User: How can a small helical binder hold on to a surface of strands and loops, where greasy side chains sit among charges and exposed backbone? The target is the Rieske iron-sulfur subunit of the cytochrome bc1 complex from Luteococcus.

Target sequence: MPFEITRRQALGLGGLAAAAIATSGCGSGEPSAQLPASLVPVGGGYIMPDANFVVTQPEPGSYKAFDKHCTHAGCVVSKLEASGIVCICHSSVFSLADGSVQSGPAEKPLAGAKVRVDGDQLRVWQ

Starting minibinder: LAAMRAVLRQLRQNIEQHPEGSEADDREDDRLIDEFMRLHQQEFGDRAARIPEAQELHRAYMRLEYALQLRRAERRARAAAG

The two are predicted to dock like this:
């Protein structure tokens, strides 16, 4: 894949992001979702725009998945950093590794989801 | 609202002007991310999940935050390759 296309997709220009939309069912709440593993940076993650999941890679080759909705007020998580997954509405912080509450008014961990590596793809479901 | 949109415009411009990005660019972009989150929380708070405009602003922001993650990952990959 040309690097230029990948970068343009990250800025919302289409391409591989369009392929994810075109090959997956439409709408939120699908029982499973799939994404290229290359979308999930180590020490970070990917908040899926068309599914209810955030997928993280806390260690190289170790993928985790969670519901992307914060357990305090239902807002979507909005920042991913080595210290955690941060909710925009009240700055609760959740672990990249297990979704546990690190900080904030949230009192329950992010709901867990399952992830399986299938070649260069990740399959994510609840 | 105007302040949040101004922060998003600045962040988008920074990403476009610095396609590879340096560590200094990362620090400035992180400052803008923190400012957007603060302004969004101040304007909408817990009500954001029920307000379409708050959701639209959040989606626009997430695209930019993800672009920054990819840029940093690409820089790390180049550094590892030599």
């Amino acid at each position: 894949m040309p690097f230029e296309i990948t970068r343009r997709q990250a800025l919302g220009l289409g391409g591989l992001a369009a392929a994810a939309i075109a090959t997956s069912g439409c709408g939120s709440g699908e029982p499973s979702a799939q994404l290229p593993a290359s979308l999930v940076p180590v020490g970070g993650g990917y908040i899926m725009p068309d599914a209810n999941f955030v997928v993280t890679q806390p260690e190289p080759g170790s993928y985790k998945a969670f519901d992307k909705h914060c357990t305090h007020a239902g807002c979507v998580v909005s920042k991913l950093e080595a210290s955690g997954i941060v909710c925009i509405c009240h700055s609760s912080v959740f672990s990249l590794a297990d979704g546990s509450v690190q900080s904030g008014p949230a009192e329950k961990p992010l709901a867990g989801a399952k992830v399986r590596v299938d070649g260069d793809q990740l399959r994510v479901w609840q | 609202l105007a302040a949040m949109r101004a922060v998003l415009r600045q962040l988008r411009q920074n990403i476009e002007q610095h396609p590879e990005g340096s560590e200094a660019d990362d620090r400035e972009d992180d400052r803008l991310i923190d400012e957007f989150m603060r302004l969004h929380q101040q304007e909408f708070g817990d009500r954001a999940a029920r307000i379409p405009e708050a959701q639209e602003l959040h989606r626009a922001y997430m695209r930019l935050e993800y672009a920054l993650q990819l840029r940093r990952a690409e820089r790390r990959a180049r550094a590892a390759a030599g």

Expert: It has to bury nonpolar surface while finding partners for the polar groups it covers. All the structures and binding changes discussed here are computational predictions, not observations. Each candidate is compared with the parent, the best design so far.

User: Binder Ile15, in helix 1, rests against target Leu11. What does Ile15 to Val do?

Expert: Predicted affinity is essentially unchanged, and the parent stays. The shorter valine has no steady contact with the target, so touching Leu11 from here seems to contribute little.

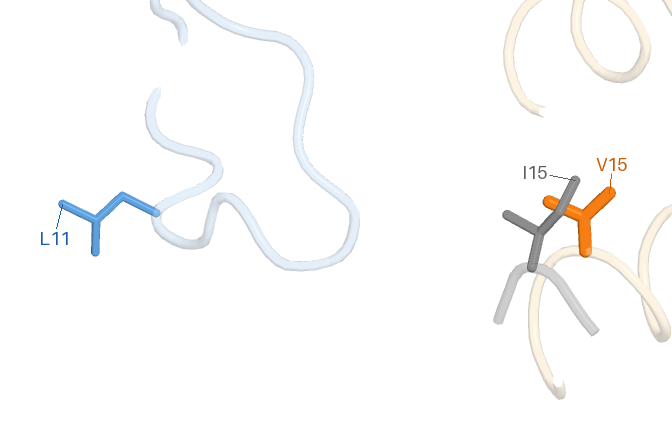
Ile15 to Val near target Leu11, with the old side chain gray, the new one orange and target residues blue. The close-ups each come from a single predicted structure, whose polar contacts are dashed; the discussion ignores those that don't recur across predictions.

User: What about His58 to Tyr, Ala67 to His and Arg76 to Lys together? In helix 3, His58 contacts target Val76, Ser78 and Ile88, Ala67 touches Leu11, and Arg76 hydrogen-bonds to the Val42 backbone.

Expert: This candidate is a poorer predicted binder and is dropped. It has no reliable placement on the target, so its contacts cannot explain the loss or single out a substitution.

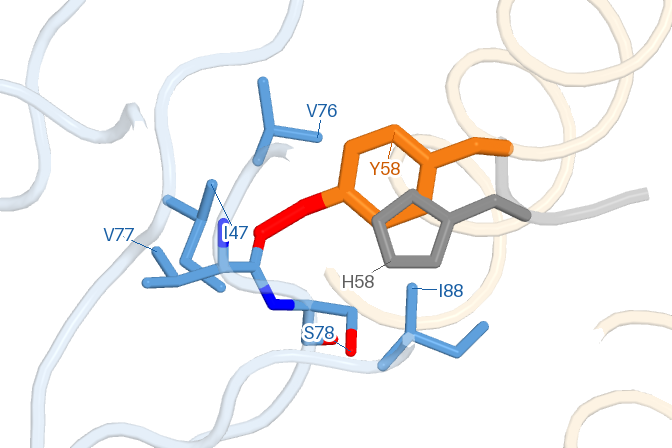
His58 to Tyr, with target Val76, Ser78 and Ile88 among the residues drawn.

User: In helix 2, Ile33 lies against target Lys79. How does Ile33 to Val fare?

Expert: The modelled interaction holds steady, and the parent is kept. Valine still reaches Lys79, so isoleucine's extra carbon appears dispensable.

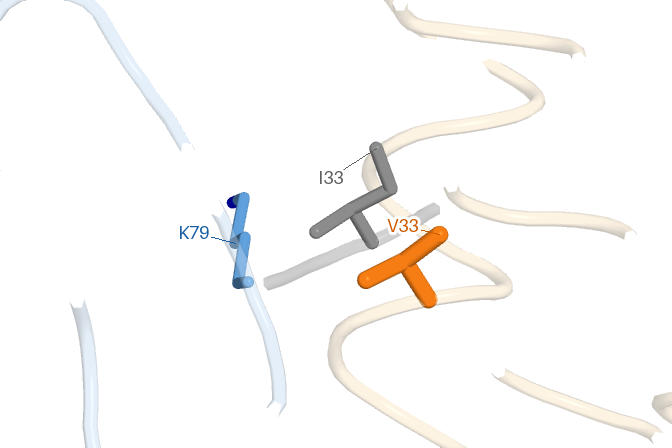
Ile33 to Val beside target Lys79.

User: And Ile33 to Pro, at that same Lys79 contact?

Expert: The predicted effect is neutral, so Ile33 remains. Proline makes no lasting target contact, which suggests that this bit of packing matters little.

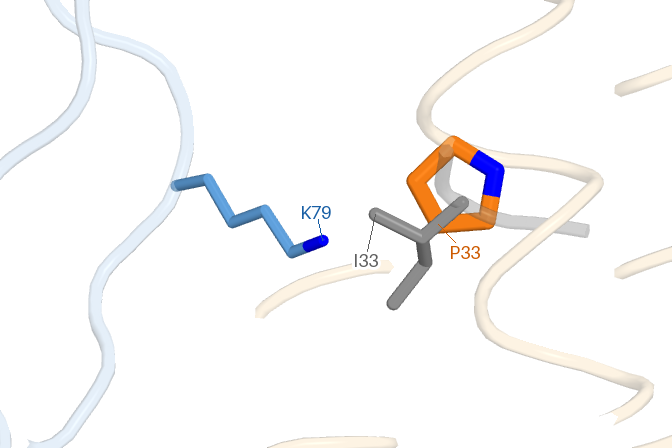
Ile33 to Pro beside target Lys79.

User: Glu65, in helix 3, hydrogen-bonds to the backbone of target Leu80. What happens with Glu65 to Tyr?

Expert: Predicted affinity rises sharply, and this becomes the parent. Tyrosine keeps a hydrogen bond to the Leu80 backbone and adds packing against target Ile47 and Lys79. The ring probably covers nonpolar surface that a charged carboxylate suits poorly. The binder also shifts: His58 gains a hydrogen bond to target Ser78, while Tyr66 loses its bond to the Leu39 backbone, so the gain may not be purely local.

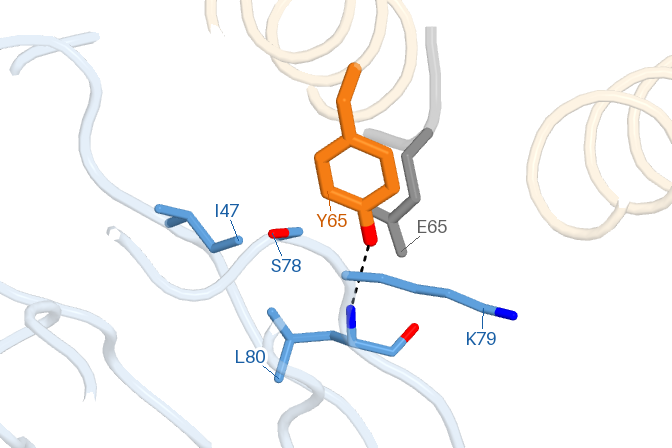
Glu65 to Tyr among target Ile47, Ser78, Lys79 and Leu80.

User: His58 now has that bond to Ser78 and touches target Val76 and Ile88. What about His58 to Val?

Expert: Predicted affinity hardly moves, and the parent stands. Valine retains only the Ile88 contact, so histidine's hydrogen bond appears not to be essential.

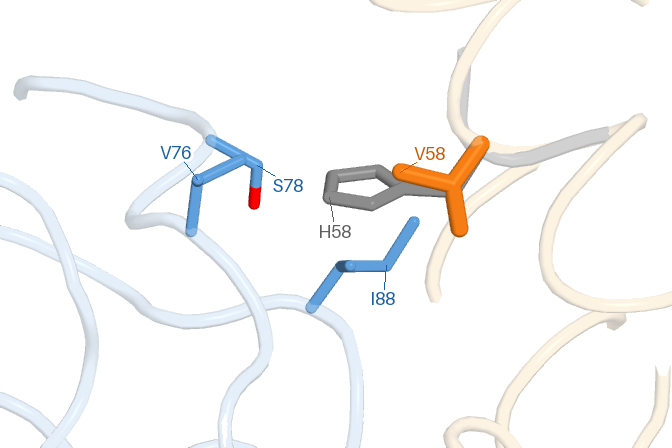
His58 to Val near target Val76, Ser78 and Ile88.

User: Take Met37 to Phe, Gln41 to His and Glu56 to Arg together. In helix 2, Met37 sits on target Lys79, Val86 and Ile88, and Gln41 grazes the stretch from Ile88 to Ser91. Glu56, in helix 3, has no steady contact.

Expert: The modelled interaction gets stronger, and all three pass into the new parent. Phe37 keeps methionine's partners and adds Ser78, His41 only brushes Ser91, and Arg56 stays clear of the target. Binder His58 also gains a bond to the Val76 backbone. Better packing by the ring is plausible, but this candidate alone cannot assign credit.

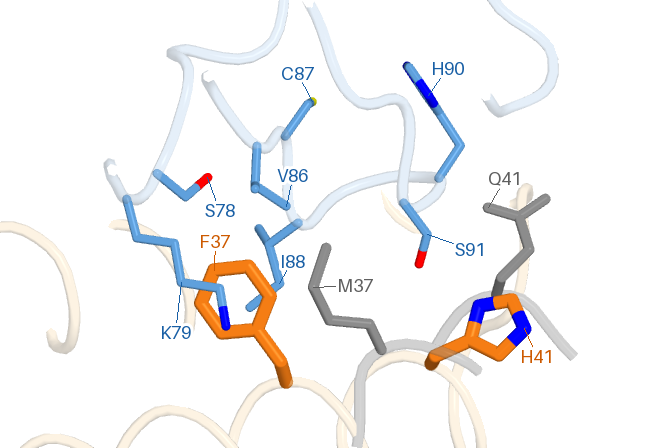
Met37 to Phe and Gln41 to His, near target Ser78, Lys79, Val86, Ile88 and Ser91.

User: What does Phe37 to Met do alone, given that the ring covers target Ser78, Lys79, Val86 and Ile88?

Expert: Predicted affinity falls, so Phe37 stays. Methionine keeps the other partners but loses Ser78. This isolates a benefit of phenylalanine, whose broad, rigid ring probably fills the patch better than a flexible chain.

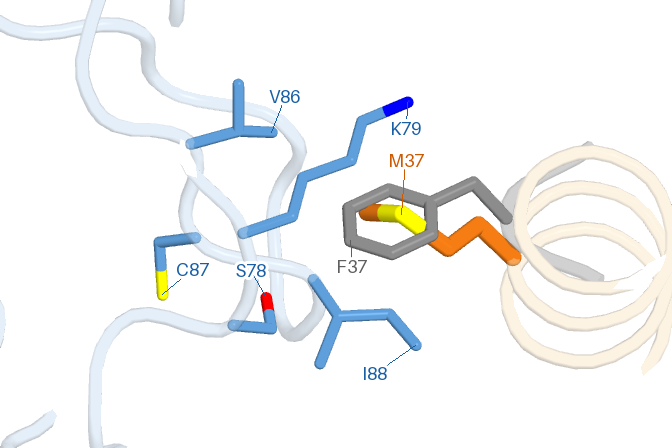
Phe37 to Met beside target Ser78, Lys79, Val86 and Ile88.

User: Glu74, in helix 3, has no steady target contact. How about Glu74 to Asp?

Expert: There is no appreciable predicted effect, and the parent is retained. Aspartate keeps the charge and likewise finds no partner.

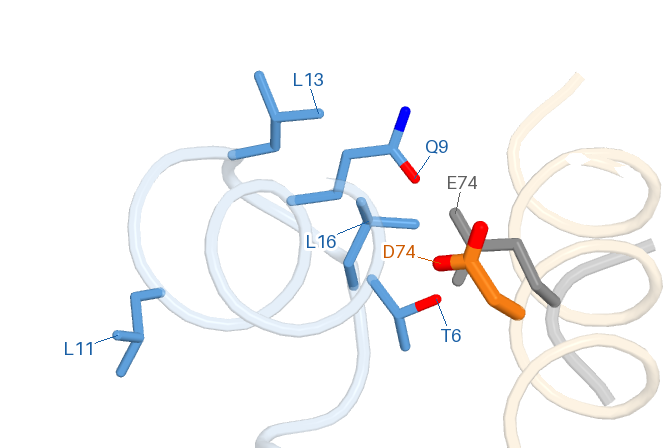
Glu74 to Asp, with target Gln9, Leu11, Leu13 and Leu16 among the residues drawn.

User: Consider Ala48 to Val, Tyr61 to Ser and Glu74 to Phe. Ala48, in a loop, touches target Cys89. Tyr61, in helix 3, lies on Ser78 and hydrogen-bonds to its backbone, while Glu74 has no partner.

Expert: The modelled interaction gets much weaker, and the candidate is discarded. No trustworthy binding arrangement emerges. Losing the tyrosine ring or crowding the loop could be responsible, but the three substitutions cannot be separated.

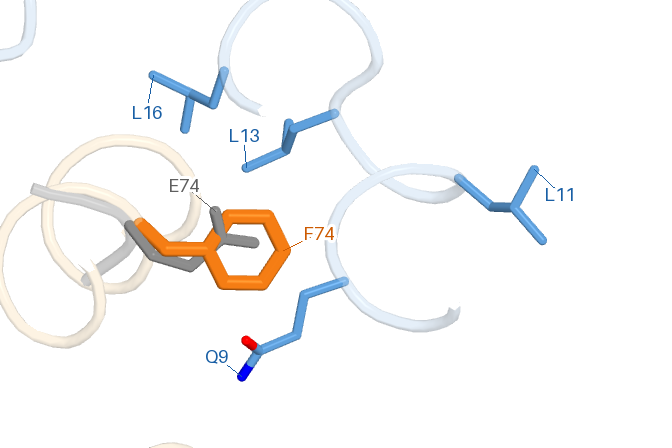
Glu74 to Phe, with target Gln9, Leu11, Leu13 and Leu16.

User: What if the ring on target Ser78, Lys79, Val86 and Ile88 is replaced by Phe37 to Arg?

Expert: The predicted effect is strongly negative, and the parent keeps phenylalanine. Arginine still touches Val86 and Ile88, but brings its positive charge close to Lys79. Repulsion, along with the cost of placing a charge on a greasy patch, probably explains the drop.

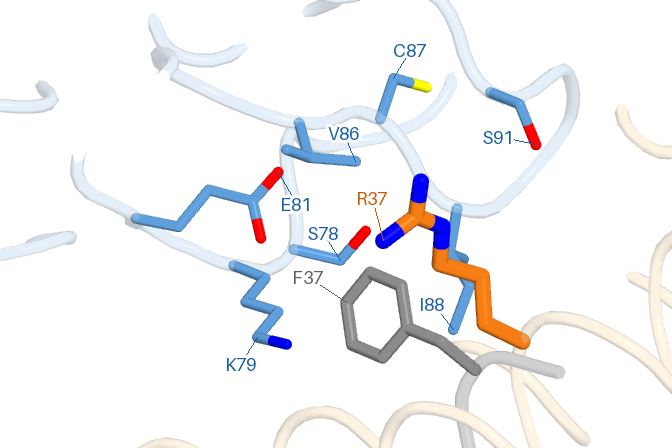
Phe37 to Arg near target Lys79, Glu81, Val86 and Ile88.

User: How do Asp46 to Thr, Tyr61 to Arg and Arg78 to Met fare together? Asp46, in a loop, touches target His90, Tyr61 has its packing and backbone bond at target Ser78, and binder Arg78, in helix 3, has no steady contact.

Expert: This is a far poorer predicted binder, so none is kept. Thr46 bonds to His90 through its own backbone, Arg61 preserves both interactions with Ser78, and Met78 finds no partner. Binder His58 loses its Ser78 hydrogen bond and its Val76 packing. Another positive charge near Lys79 might hurt, but the contacts do not settle the cause.

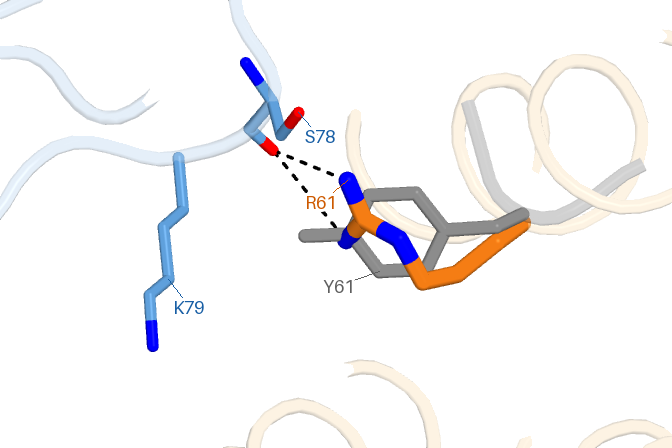
Tyr61 to Arg beside target Ser78 and Lys79.

User: Leu1, at the binder's N-terminus, has no steady target contact. What does Leu1 to Pro do?

Expert: Predicted affinity increases, making this the parent. Proline does not contact the target either, but binder Arg12 and Glu16 now rest against target Phe3. Any effect is presumably indirect, and the contacts do not show how it arises.

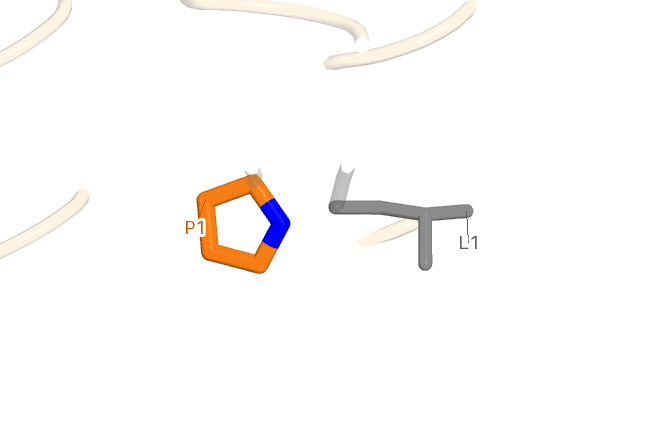
Leu1 to Pro, with no target residue close enough to be drawn.

User: In helix 3, Leu70 packs against target Tyr46. What about Leu70 to Val?

Expert: The modelled interaction is about as strong as before, so Leu70 stays. Valine only skims Tyr46, and binder Arg12 leaves Phe3, suggesting that neither contact is critical.

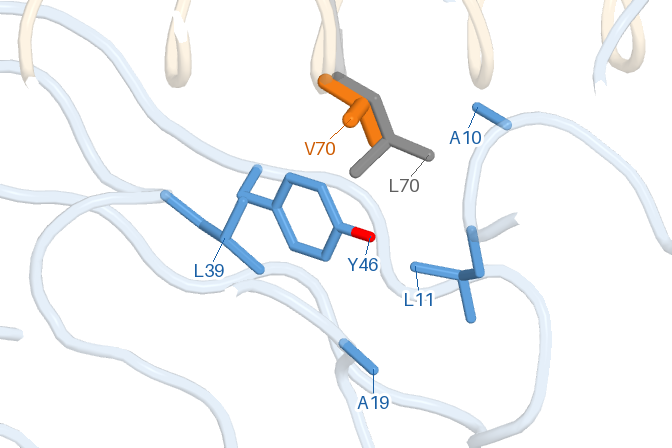
Leu70 to Val, with target Leu39 and Tyr46 among the residues drawn.

User: Suppose Gln69 to Ile, Leu70 to Phe and Glu74 to Met are combined. Gln69 contacts target Tyr46 and Ile47 and hydrogen-bonds to the Ile47 backbone. Leu70 lies on Tyr46, and in this parent Glu74 touches Ala10.

Expert: Predicted affinity decreases steeply, and the parent is unchanged. Ile69 keeps only Tyr46, Phe70 just brushes Leu39, and Met74 has no steady partner. The binder shifts and loses its contacts from Arg12 and Glu16 to Phe3. Isoleucine's side chain cannot replace glutamine's hydrogen bond, which may matter, though no substitution is isolated here.

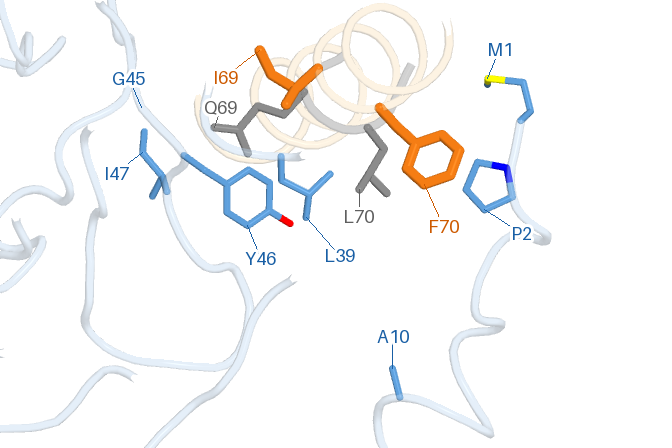
Gln69 to Ile and Leu70 to Phe, near target Leu39, Tyr46 and Ile47.

User: And Glu74 to Arg alone, where the glutamate touches target Ala10?

Expert: Predicted affinity stays level, and the parent carries on. Arginine loses the Ala10 contact. Since both aspartate and arginine are tolerated, charge here seems unimportant.

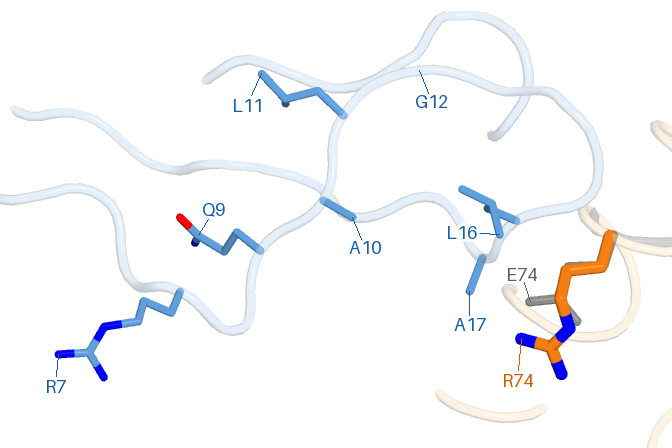
Glu74 to Arg, with target Arg7, Gln9 and Ala10 among the residues drawn.

User: What about His58 to Tyr by itself? The histidine touches target Val76 and Ile88, and hydrogen-bonds to Ser78 and the Val76 backbone.

Expert: The predicted effect is severely negative, so histidine stays. Tyrosine retains only Val76 packing, the binder shifts, and Tyr65 comes away from target Ile47. Because valine is tolerated here without those hydrogen bonds, excess bulk is the likelier cause.

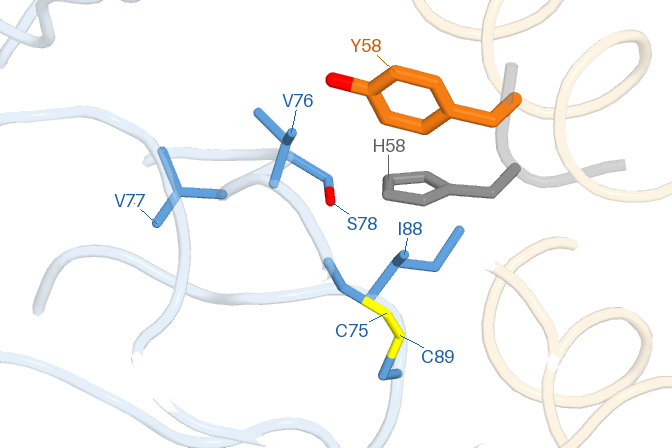
His58 to Tyr near target Val76, Ser78 and Ile88.

User: Which design comes out best overall?

Expert: It is the one carrying Leu1 to Pro, Met37 to Phe, Gln41 to His, Glu56 to Arg and Glu65 to Tyr. It is a far better predicted binder than the start, with a confidently modelled interface.

Final sequence: PAAMRAVLRQLRQNIEQHPEGSEADDREDDRLIDEFFRLHHQEFGDRAARIPEAQRLHRAYMRLYYALQLRRAERRARAAAG

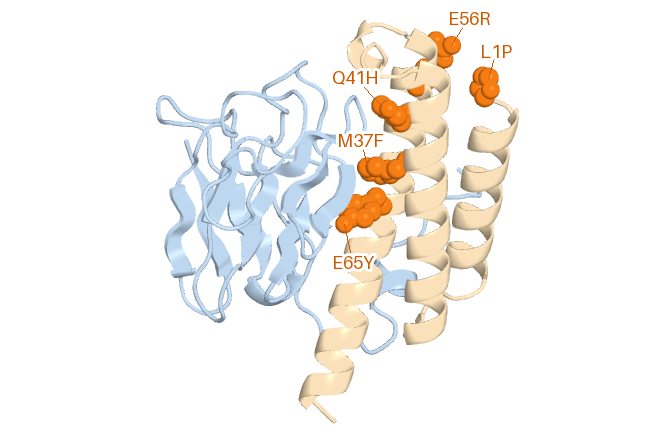
The whole final complex, with the target pale blue, the binder pale orange and side chains that differ from the start as orange spheres.

User: So what does this target want from a binder?

Expert: The predictions favor aromatic packing on both sides of target Lys79. Binder position 65 suits tyrosine, which covers Ile47 and Lys79 while hydrogen-bonding to the Leu80 backbone. Position 37 suits phenylalanine, spread over Ser78, Lys79, Val86 and Ile88. Position 58, beside Val76 and Ile88, accepts a modest side chain such as histidine or valine.

Tyr61 and Gln69 bond to the target backbone at Ser78 and Ile47 and look worth preserving, although they change only alongside other substitutions. Binder positions 15, 33, 70 and 74 tolerate the single substitutions tried, and Pro1 is favored for unclear reasons. The predictions argue most clearly against a positive charge at position 37, next to Lys79, and a ring as large as tyrosine at position 58.